# Nanobody designs against a Neglectibacter DUF6483 protein

The target was a DUF6483 family protein from Neglectibacter, possibly a single domain of it.

Target sequence: MNGLLTEDYIIRMIHDMVRLLSKILGKQYEQPYGTYEASEIKHSSGLGFPECLYQLADQGEIGRAEDMLFEELDFSDIENLSIALNFYTYLNTFSDDRLEACSFSRDEVLDGLRDCAEEFGVDTALLDAFHD

Starting nanobody (VHH): QVQLQESGGGLVQAGGSLRLSCAASGTILSDLATGWYRQAPGKERELVAGIFPKGSTFYADSVKSRFTISRDNAKNTVYLQMNSLKPEDTAVYYCAAQPRSGSDPLYWGQGTQVTVSS

The two are predicted to dock like this:
């Protein structure tokens, strides 16, 4: 890991950003937010918005799922950041080949998570460490 | 307090159409994520279609292009237009609604039976 950018490195950056943002929510978790398995993430979601995002991603429509996230999420309520964190954590469980098959990339998962945090008003100085 | 009432189910031949309605009281559906689930005997309840406050819609792959969800805000009612019905669409259909946060409990209707004969 001597400064090389790899799949594993960017996956870790996404996990680290999710962990940072979870602390901004003021949550103390027994298990770090970004360590859940894919099935656990989907099981904890209810009907409606989060489940639709996961199903769109499963259908290969990741770009549309992301568009729906930014259109319909209420950014004035910081508690809704958890919906975004779960969504990007779920995408981060996809292999690079699976993301590419959906016309998406690991870099776009990272960029989308950063953009979402900025929409919630997270200080960009906190996010600067997560540029590739 | 919040009540969702489904209607419009029934028996229909394959290839036919039905329109389900979900009328709400005690809440404003345009503020909620509203959708339709269905459950066939011995199967898990599955999400079929959803409509969200700003008008975004979602459809399960199995119903894309055949089903259309819509909302009439003046009537506080969500509809599911079901065309080109197949025997595998046979199920109890449930209306459900949830606040935008996604953290609150879902409100459920009692369900309406749709039976598609071959």
């Amino acid at each position: 890991m001597n400064g090389l950018l790899t799949e594993d490195y960017i996956i870790r950056m996404i996990h680290d950003m999710v962990r940072l943002l979870s602390k901004i929510l003021g949550k103390q978790y027994e298990q770090p937010y970004g360590t859940y398995e894919a099935s656990e993430i989907k099981h904890s979601s209810g009907l409606g918005f989060p489940e639709c995002l996961y199903q769109l991603a499963d259908q290969g429509e990741i770009g549309r799922a992301e568009d729906m996230l930014f259109e319909e999420l209420d950014f004035s309520d910081i508690e809704n950041l958890s919906i975004a964190l779960n969504f990007y954590t779920y995408l981060n469980t996809f292999s690079d080949d699976r993301l590419e098959a959906c016309s998406f990339s690991r870099d776009e998962v990272l960029d989308g998570l950063r953009d979402c945090a900025e929409e919630f008003g997270v200080d960009t100085a906190l996010l600067d460490a997560f540029h590739d | 307090q919040v009540q969702l009432q489904e209607s419009g189910g029934g028996l229909v031949q394959a290839g036919g159409s039905l329109r389900l309605s979900c009328a709400a009281s005690g809440t404003i559906l345009s503020d909620l994520a509203t959708g339709w689930y269905r459950q066939a005997p011995g199967k898990e309840r599955e999400l079929v279609a959803g409509i969200f406050p700003k008008g975004s819609t979602f459809y399960a792959d199995s119903v894309k292009s055949r089903f259309t969800i819509s909302r009439d805000n003046a009537k506080n009612t969500v509809y599911l237009q079901m065309n080109s019905l197949k025997p595998e669409d046979t199920a109890v259909y449930y209306c459900a609604a949830q606040p935008r946060s996604g953290s609150d409990p879902l409100y459920w209707g009692q369900g309406t039976q749709v039976t598609v004969s071959s």

Numbering ran sequentially along each chain, not by an antibody scheme. The site on the target comprised the helical residues S45, F49, P50, E51, C52, Q55, L56, Q59, R64, M68, E71, E72, N80 and I83, and the loop residues G46, L47, G48 and E61. All structures were predictions, and every outcome was computed from their interfaces rather than measured.

In the starting model, the binder's CDR2 lay along the target helices, with F52 and F58 supplying aromatic packing. Framework Y37 and CDR3 L106 touched target L47, and framework K64 formed a salt bridge with target E61. Each design was built on the running best, initially this sequence, and compared with it.

1. F52L with K54R, both in CDR2, was predicted to be severely damaging. Binder F52 had rested against target F49, C52, M68 and E72, while K54 had touched target E72 and hydrogen-bonded to it through its backbone. The variant could not be placed reliably on the target. Leucine may fill that largely nonpolar patch less well than a phenyl ring, but the two changes were not separated.

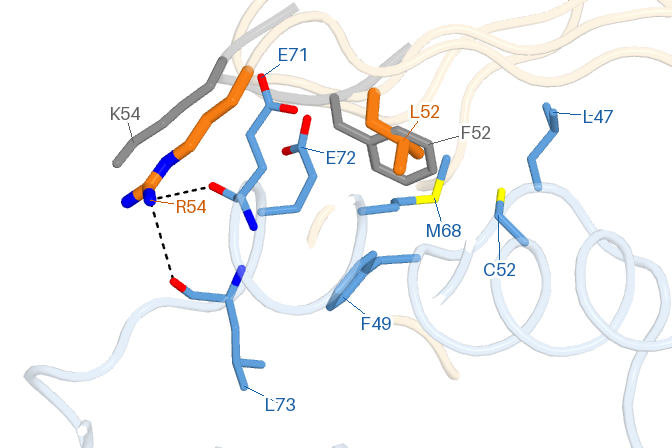
F52L and K54R near target F49, C52, M68 and E72, with old side chains gray, new ones orange and target residues blue. The close-ups each come from a single predicted structure, whose polar contacts are dashed; the discussion ignores those that don't recur across predictions.

2. R100V, in CDR3, gave a better predicted binder and became the running best. The arginine had hydrogen-bonded to the backbone of target E72 and leaned on D74. Valine instead lay against target F49 and made a main-chain hydrogen bond with it. Binder A33 also gained contact with target L47, and binder K54 with target E71. A shorter, uncharged side chain probably let the loop settle nearer F49.

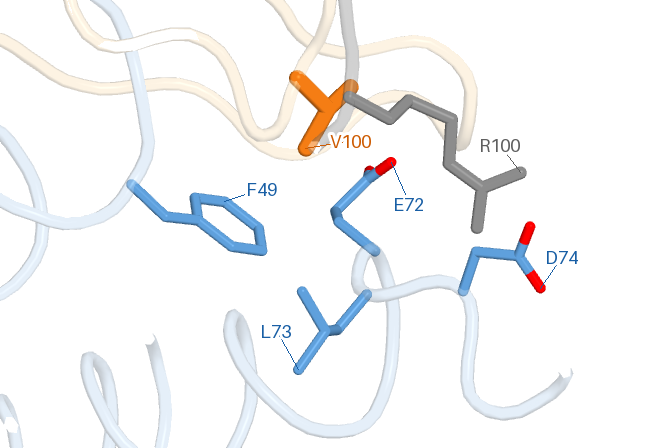
R100V with target F49, E72, L73 and D74.

3. With S56Y and Y59N in CDR2, computed binding went down sharply. Binder S56 had hydrogen-bonded to target E72 through both side chain and backbone. Tyrosine spread over target D67, M68, E71 and E72 but made neither bond, whereas N59 preserved the backbone bond to target Q59. Elsewhere, binder K54 gained a bond to the backbone of target E71, and binder Q98 lost one to target G48. The serine's lost bonds were the likelier cause, although this pair alone could not establish that.

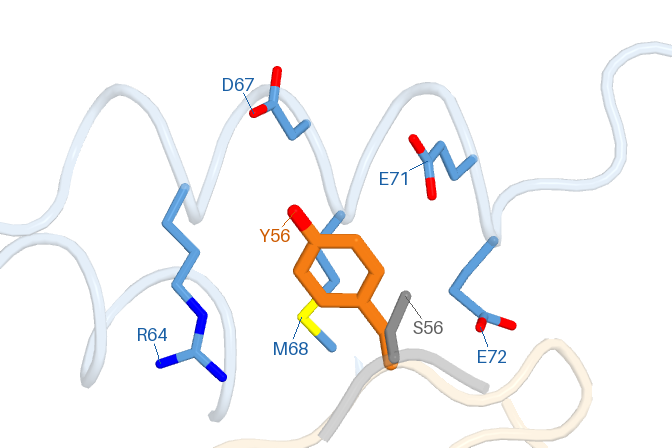
S56Y with target R64, D67, M68, E71 and E72.

4. D104W, in CDR3, was predicted to be tolerated, without a gain, and was not kept. The aspartate had no stable partner, and tryptophan only grazed target L47. Binder V100 picked up contact with target E72, while binder A33 and Q98 lost theirs with target L47. The large ring apparently found little surface to cover.

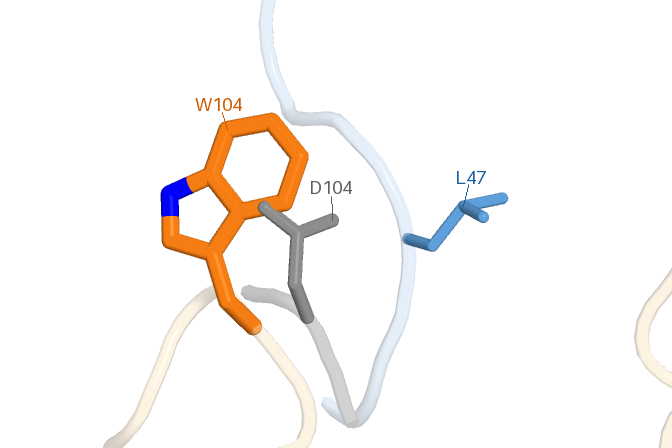
D104W with target L47.

5. F52N in CDR2 with Q98H in CDR3 heavily underperformed the running best in silico. No dependable binding position emerged. Previously, F52 had covered target F49, C52, M68 and E72, and Q98 had touched target L47 and bonded to the backbones of L47 and G48. A small polar asparagine seemed a poor substitute for the ring, and design 1 also pointed toward position 52, but the histidine could have contributed.

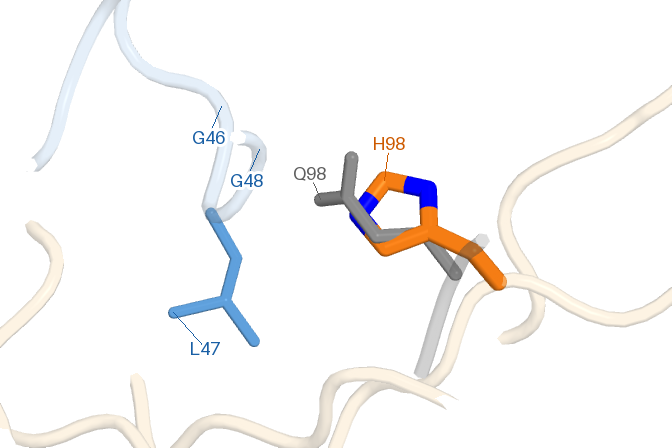
Q98H, with the variant overlaid on the earlier design's pose, beside target G46, L47 and G48.

6. Q98M with G102S, both in CDR3, was predicted to be advantageous, and both were carried forward. Methionine gave up the glutamine's hydrogen bonds and only brushed target G48. Serine, like the glycine, skimmed target G48 and F49, and now P50 too. The new bonds appeared further along: binder S103 paired its backbone with those of target L47 and G48, and binder D104 bonded to the L47 backbone. Meanwhile, the binder's A33 and L47 left target L47, and V100 lost its bond to target F49. CDR3 seemed to have found a more favorable register, for which neither change could be credited alone.

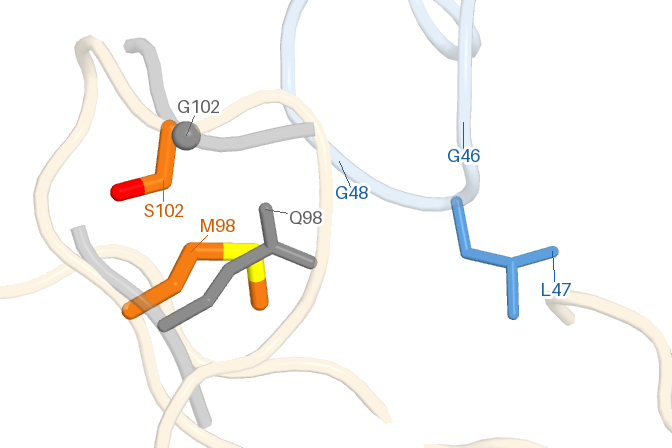
Q98M and G102S with target G46, L47 and G48.

7. S56Y on its own produced a much poorer predicted binder. Tyrosine touched target M68, E71 and E72, but the serine's hydrogen bonds to E71 and E72 vanished, as did the backbone bond from binder G55 to target E72. The bulky ring probably kept the CDR2 turn from approaching these glutamates closely enough to bond. This supported the reading of design 3.

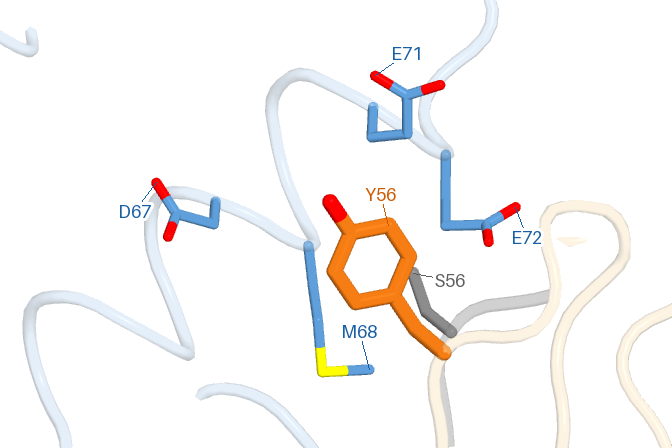
S56Y with target D67, M68, E71 and E72.

8. S103N, in CDR3, left computed binding essentially unchanged, and serine stayed. Asparagine made the same main-chain hydrogen bonds with target L47 and G48. Such bonds use no side-chain atoms, which probably explained the indifference.

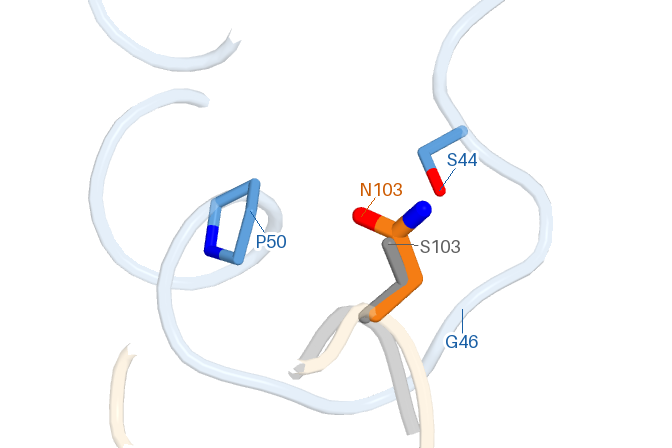
S103N with target S44, G46 and P50.

9. P105R, in CDR3, underperformed in silico. Proline had sat against target L47, whereas arginine found no lasting partner. The hydrogen bonds from binder S103 and D104 to the target's L47–G48 loop also disappeared. Added packing by binder M98 on target G48, and by S102 on target I83, did not compensate. Proline's rigid ring may have both covered the leucine and held the preceding residues in a shape suited to bonding.

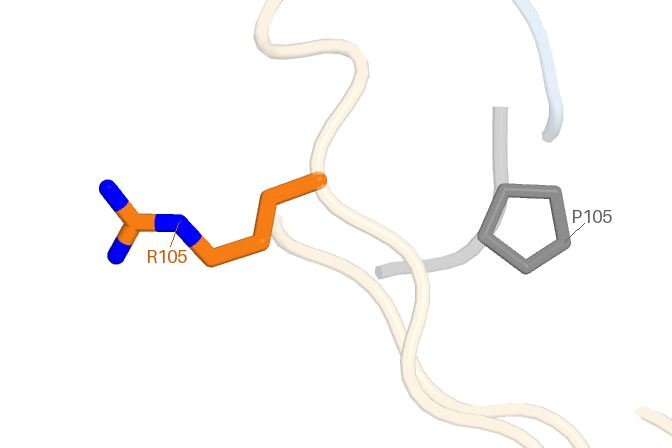
P105R, with the old binder overlaid on the new pose and no target residue near enough to draw.

10. V100S, in CDR3, was predicted to be neutral, so valine remained. Its packing against target F49 and E72 dwindled to glancing contact with serine, while binder S102 gained a main-chain bond with F49. That bond may have offset the loss. The result also suggested that design 2 owed more to replacing a long, charged side chain than to valine's hydrophobicity.

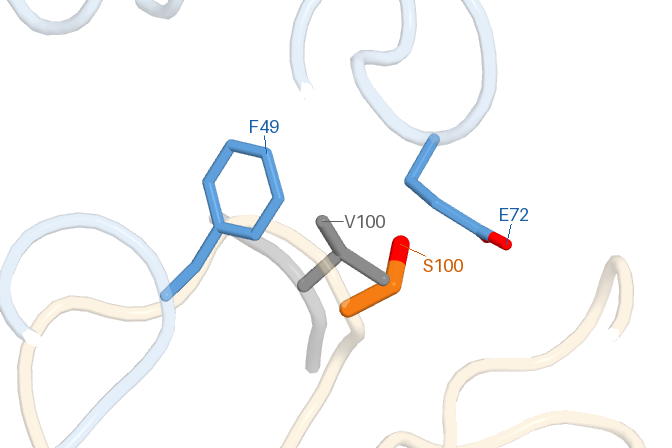
V100S with target F49 and E72.

11. T57V, in CDR2, roughly matched the running best in silico and was not adopted. Both residues hydrogen-bonded to target R64 through their backbone. Valine has threonine's branched shape without its hydroxyl, so that group appeared dispensable.

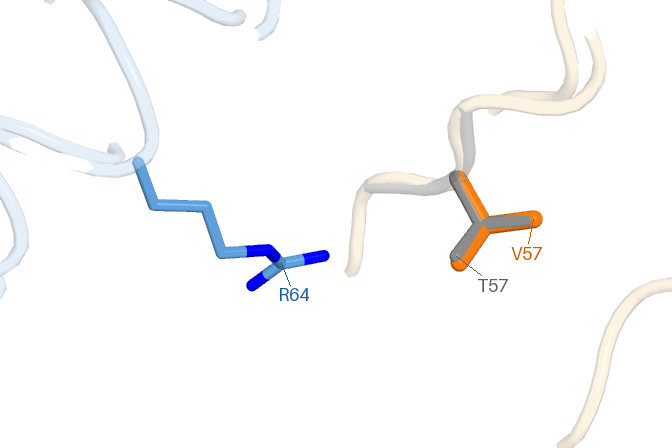
T57V with target R64.

12. T57Y in CDR2 with S103Y in CDR3 was predicted to be tolerated but did not displace the running best. Y57 retained the backbone bond to target R64, and Y103 those to target L47 and G48. The Y103 ring also reached target S45, P50 and I83. Both positions evidently had room for an aromatic residue, yet the extra contact brought no net computed benefit.

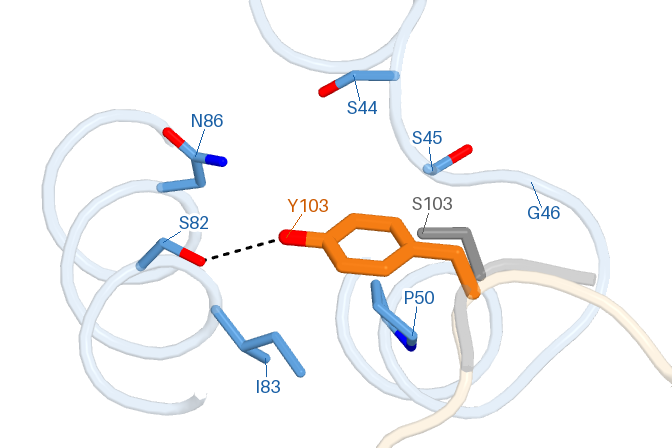
S103Y with target S45, P50, I83 and their neighbors.

13. With A33G in CDR1 and Y59L in CDR2, computed binding went up, and this design became the running best. Neither alanine nor glycine at position 33 held a steady contact with the target, and leucine kept the tyrosine's backbone bond to target Q59. The contact gained lay elsewhere, between the binder's framework L47 and target C52. A subtle shift in seating was possible, but the contacts did not clearly explain the gain or show which change produced it.

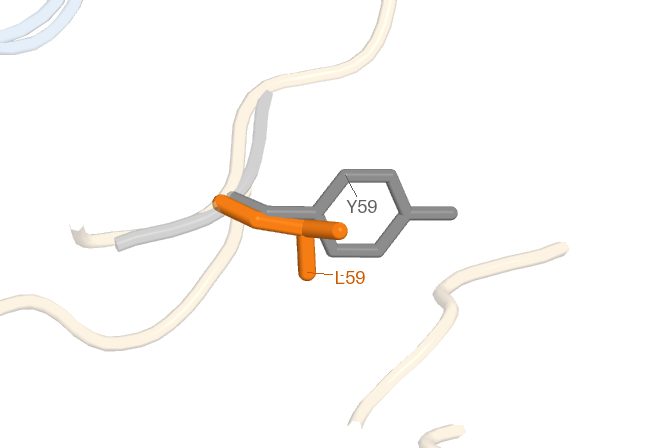
Y59L, with no target residue near enough to draw.

14. S102T, in CDR3, gave neither a better nor a poorer predicted binder and was set aside. Serine had lightly touched target G48, F49 and P50, and threonine skimmed only F49 and P50. The position seemed too peripheral for an added methyl group to matter.

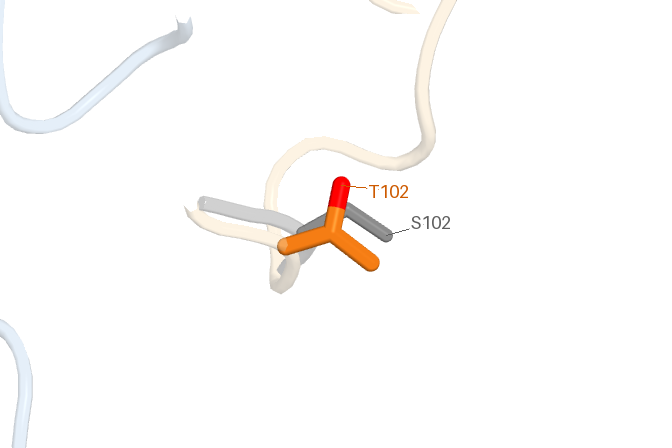
S102T, shown without target residues because none lay close enough.

15. Computed binding held about level with S102A and D104I in CDR3, and neither was kept. Alanine preserved the serine's faint contacts with target G48, F49 and P50. Isoleucine lost the aspartate's hydrogen bond to the backbone of target L47 and merely brushed G48. That bond therefore appeared nonessential, at least alongside S102A.

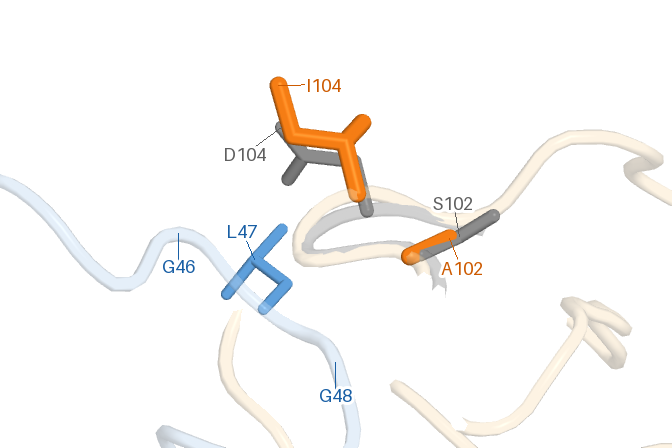
D104I and S102A with target G46, L47 and G48.

The best design overall was design 13, which carried A33G, Y59L, Q98M, V100 in place of R100, and G102S. It was a far better predicted binder than the starting nanobody, and its interface was modelled with confidence.

Final nanobody: QVQLQESGGGLVQAGGSLRLSCAASGTILSDLGTGWYRQAPGKERELVAGIFPKGSTFLADSVKSRFTISRDNAKNTVYLQMNSLKPEDTAVYYCAAMPVSSSDPLYWGQGTQVTVSS

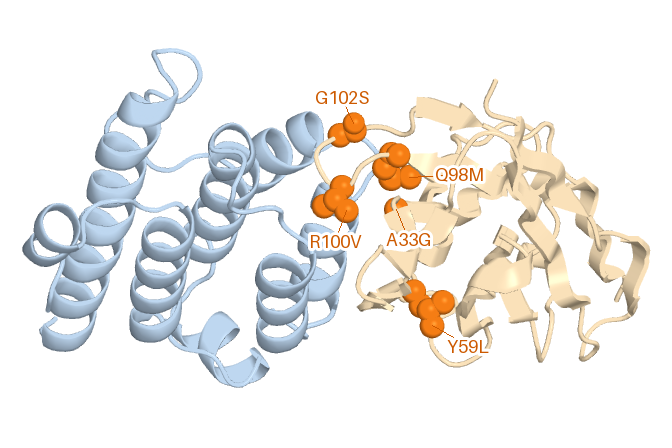
The final complex, with the target pale blue, the binder pale orange and the side chains that differ from the start as orange spheres.

Against this target, the predictions favored a binder that laid CDR2 closely along the helices. That meant an aromatic F52 over target F49, C52 and M68, and a small, hydrogen-bonding S56 that joined the backbones of K54 and G55 around target E72. Binder F58 on target C52, Q55 and L56, Y37 on target L47, and the K64 salt bridge to target E61 also carried the modelled interface, though none was varied.

In CDR3, they favored a short, uncharged residue at 100 near target F49, proline at 105 against target L47, and a backbone at 103 placed to bond with target L47 and G48. M98 with S102, and G33 with L59, were favored as pairs. Binder positions 57, 102, 103 and 104 accepted varied side chains, with no predicted reward for extra bulk. The changes to avoid were a bulky ring at 56, arginine at 100 or 105, and probably any loss of the F52 ring, although that was only tested alongside other changes.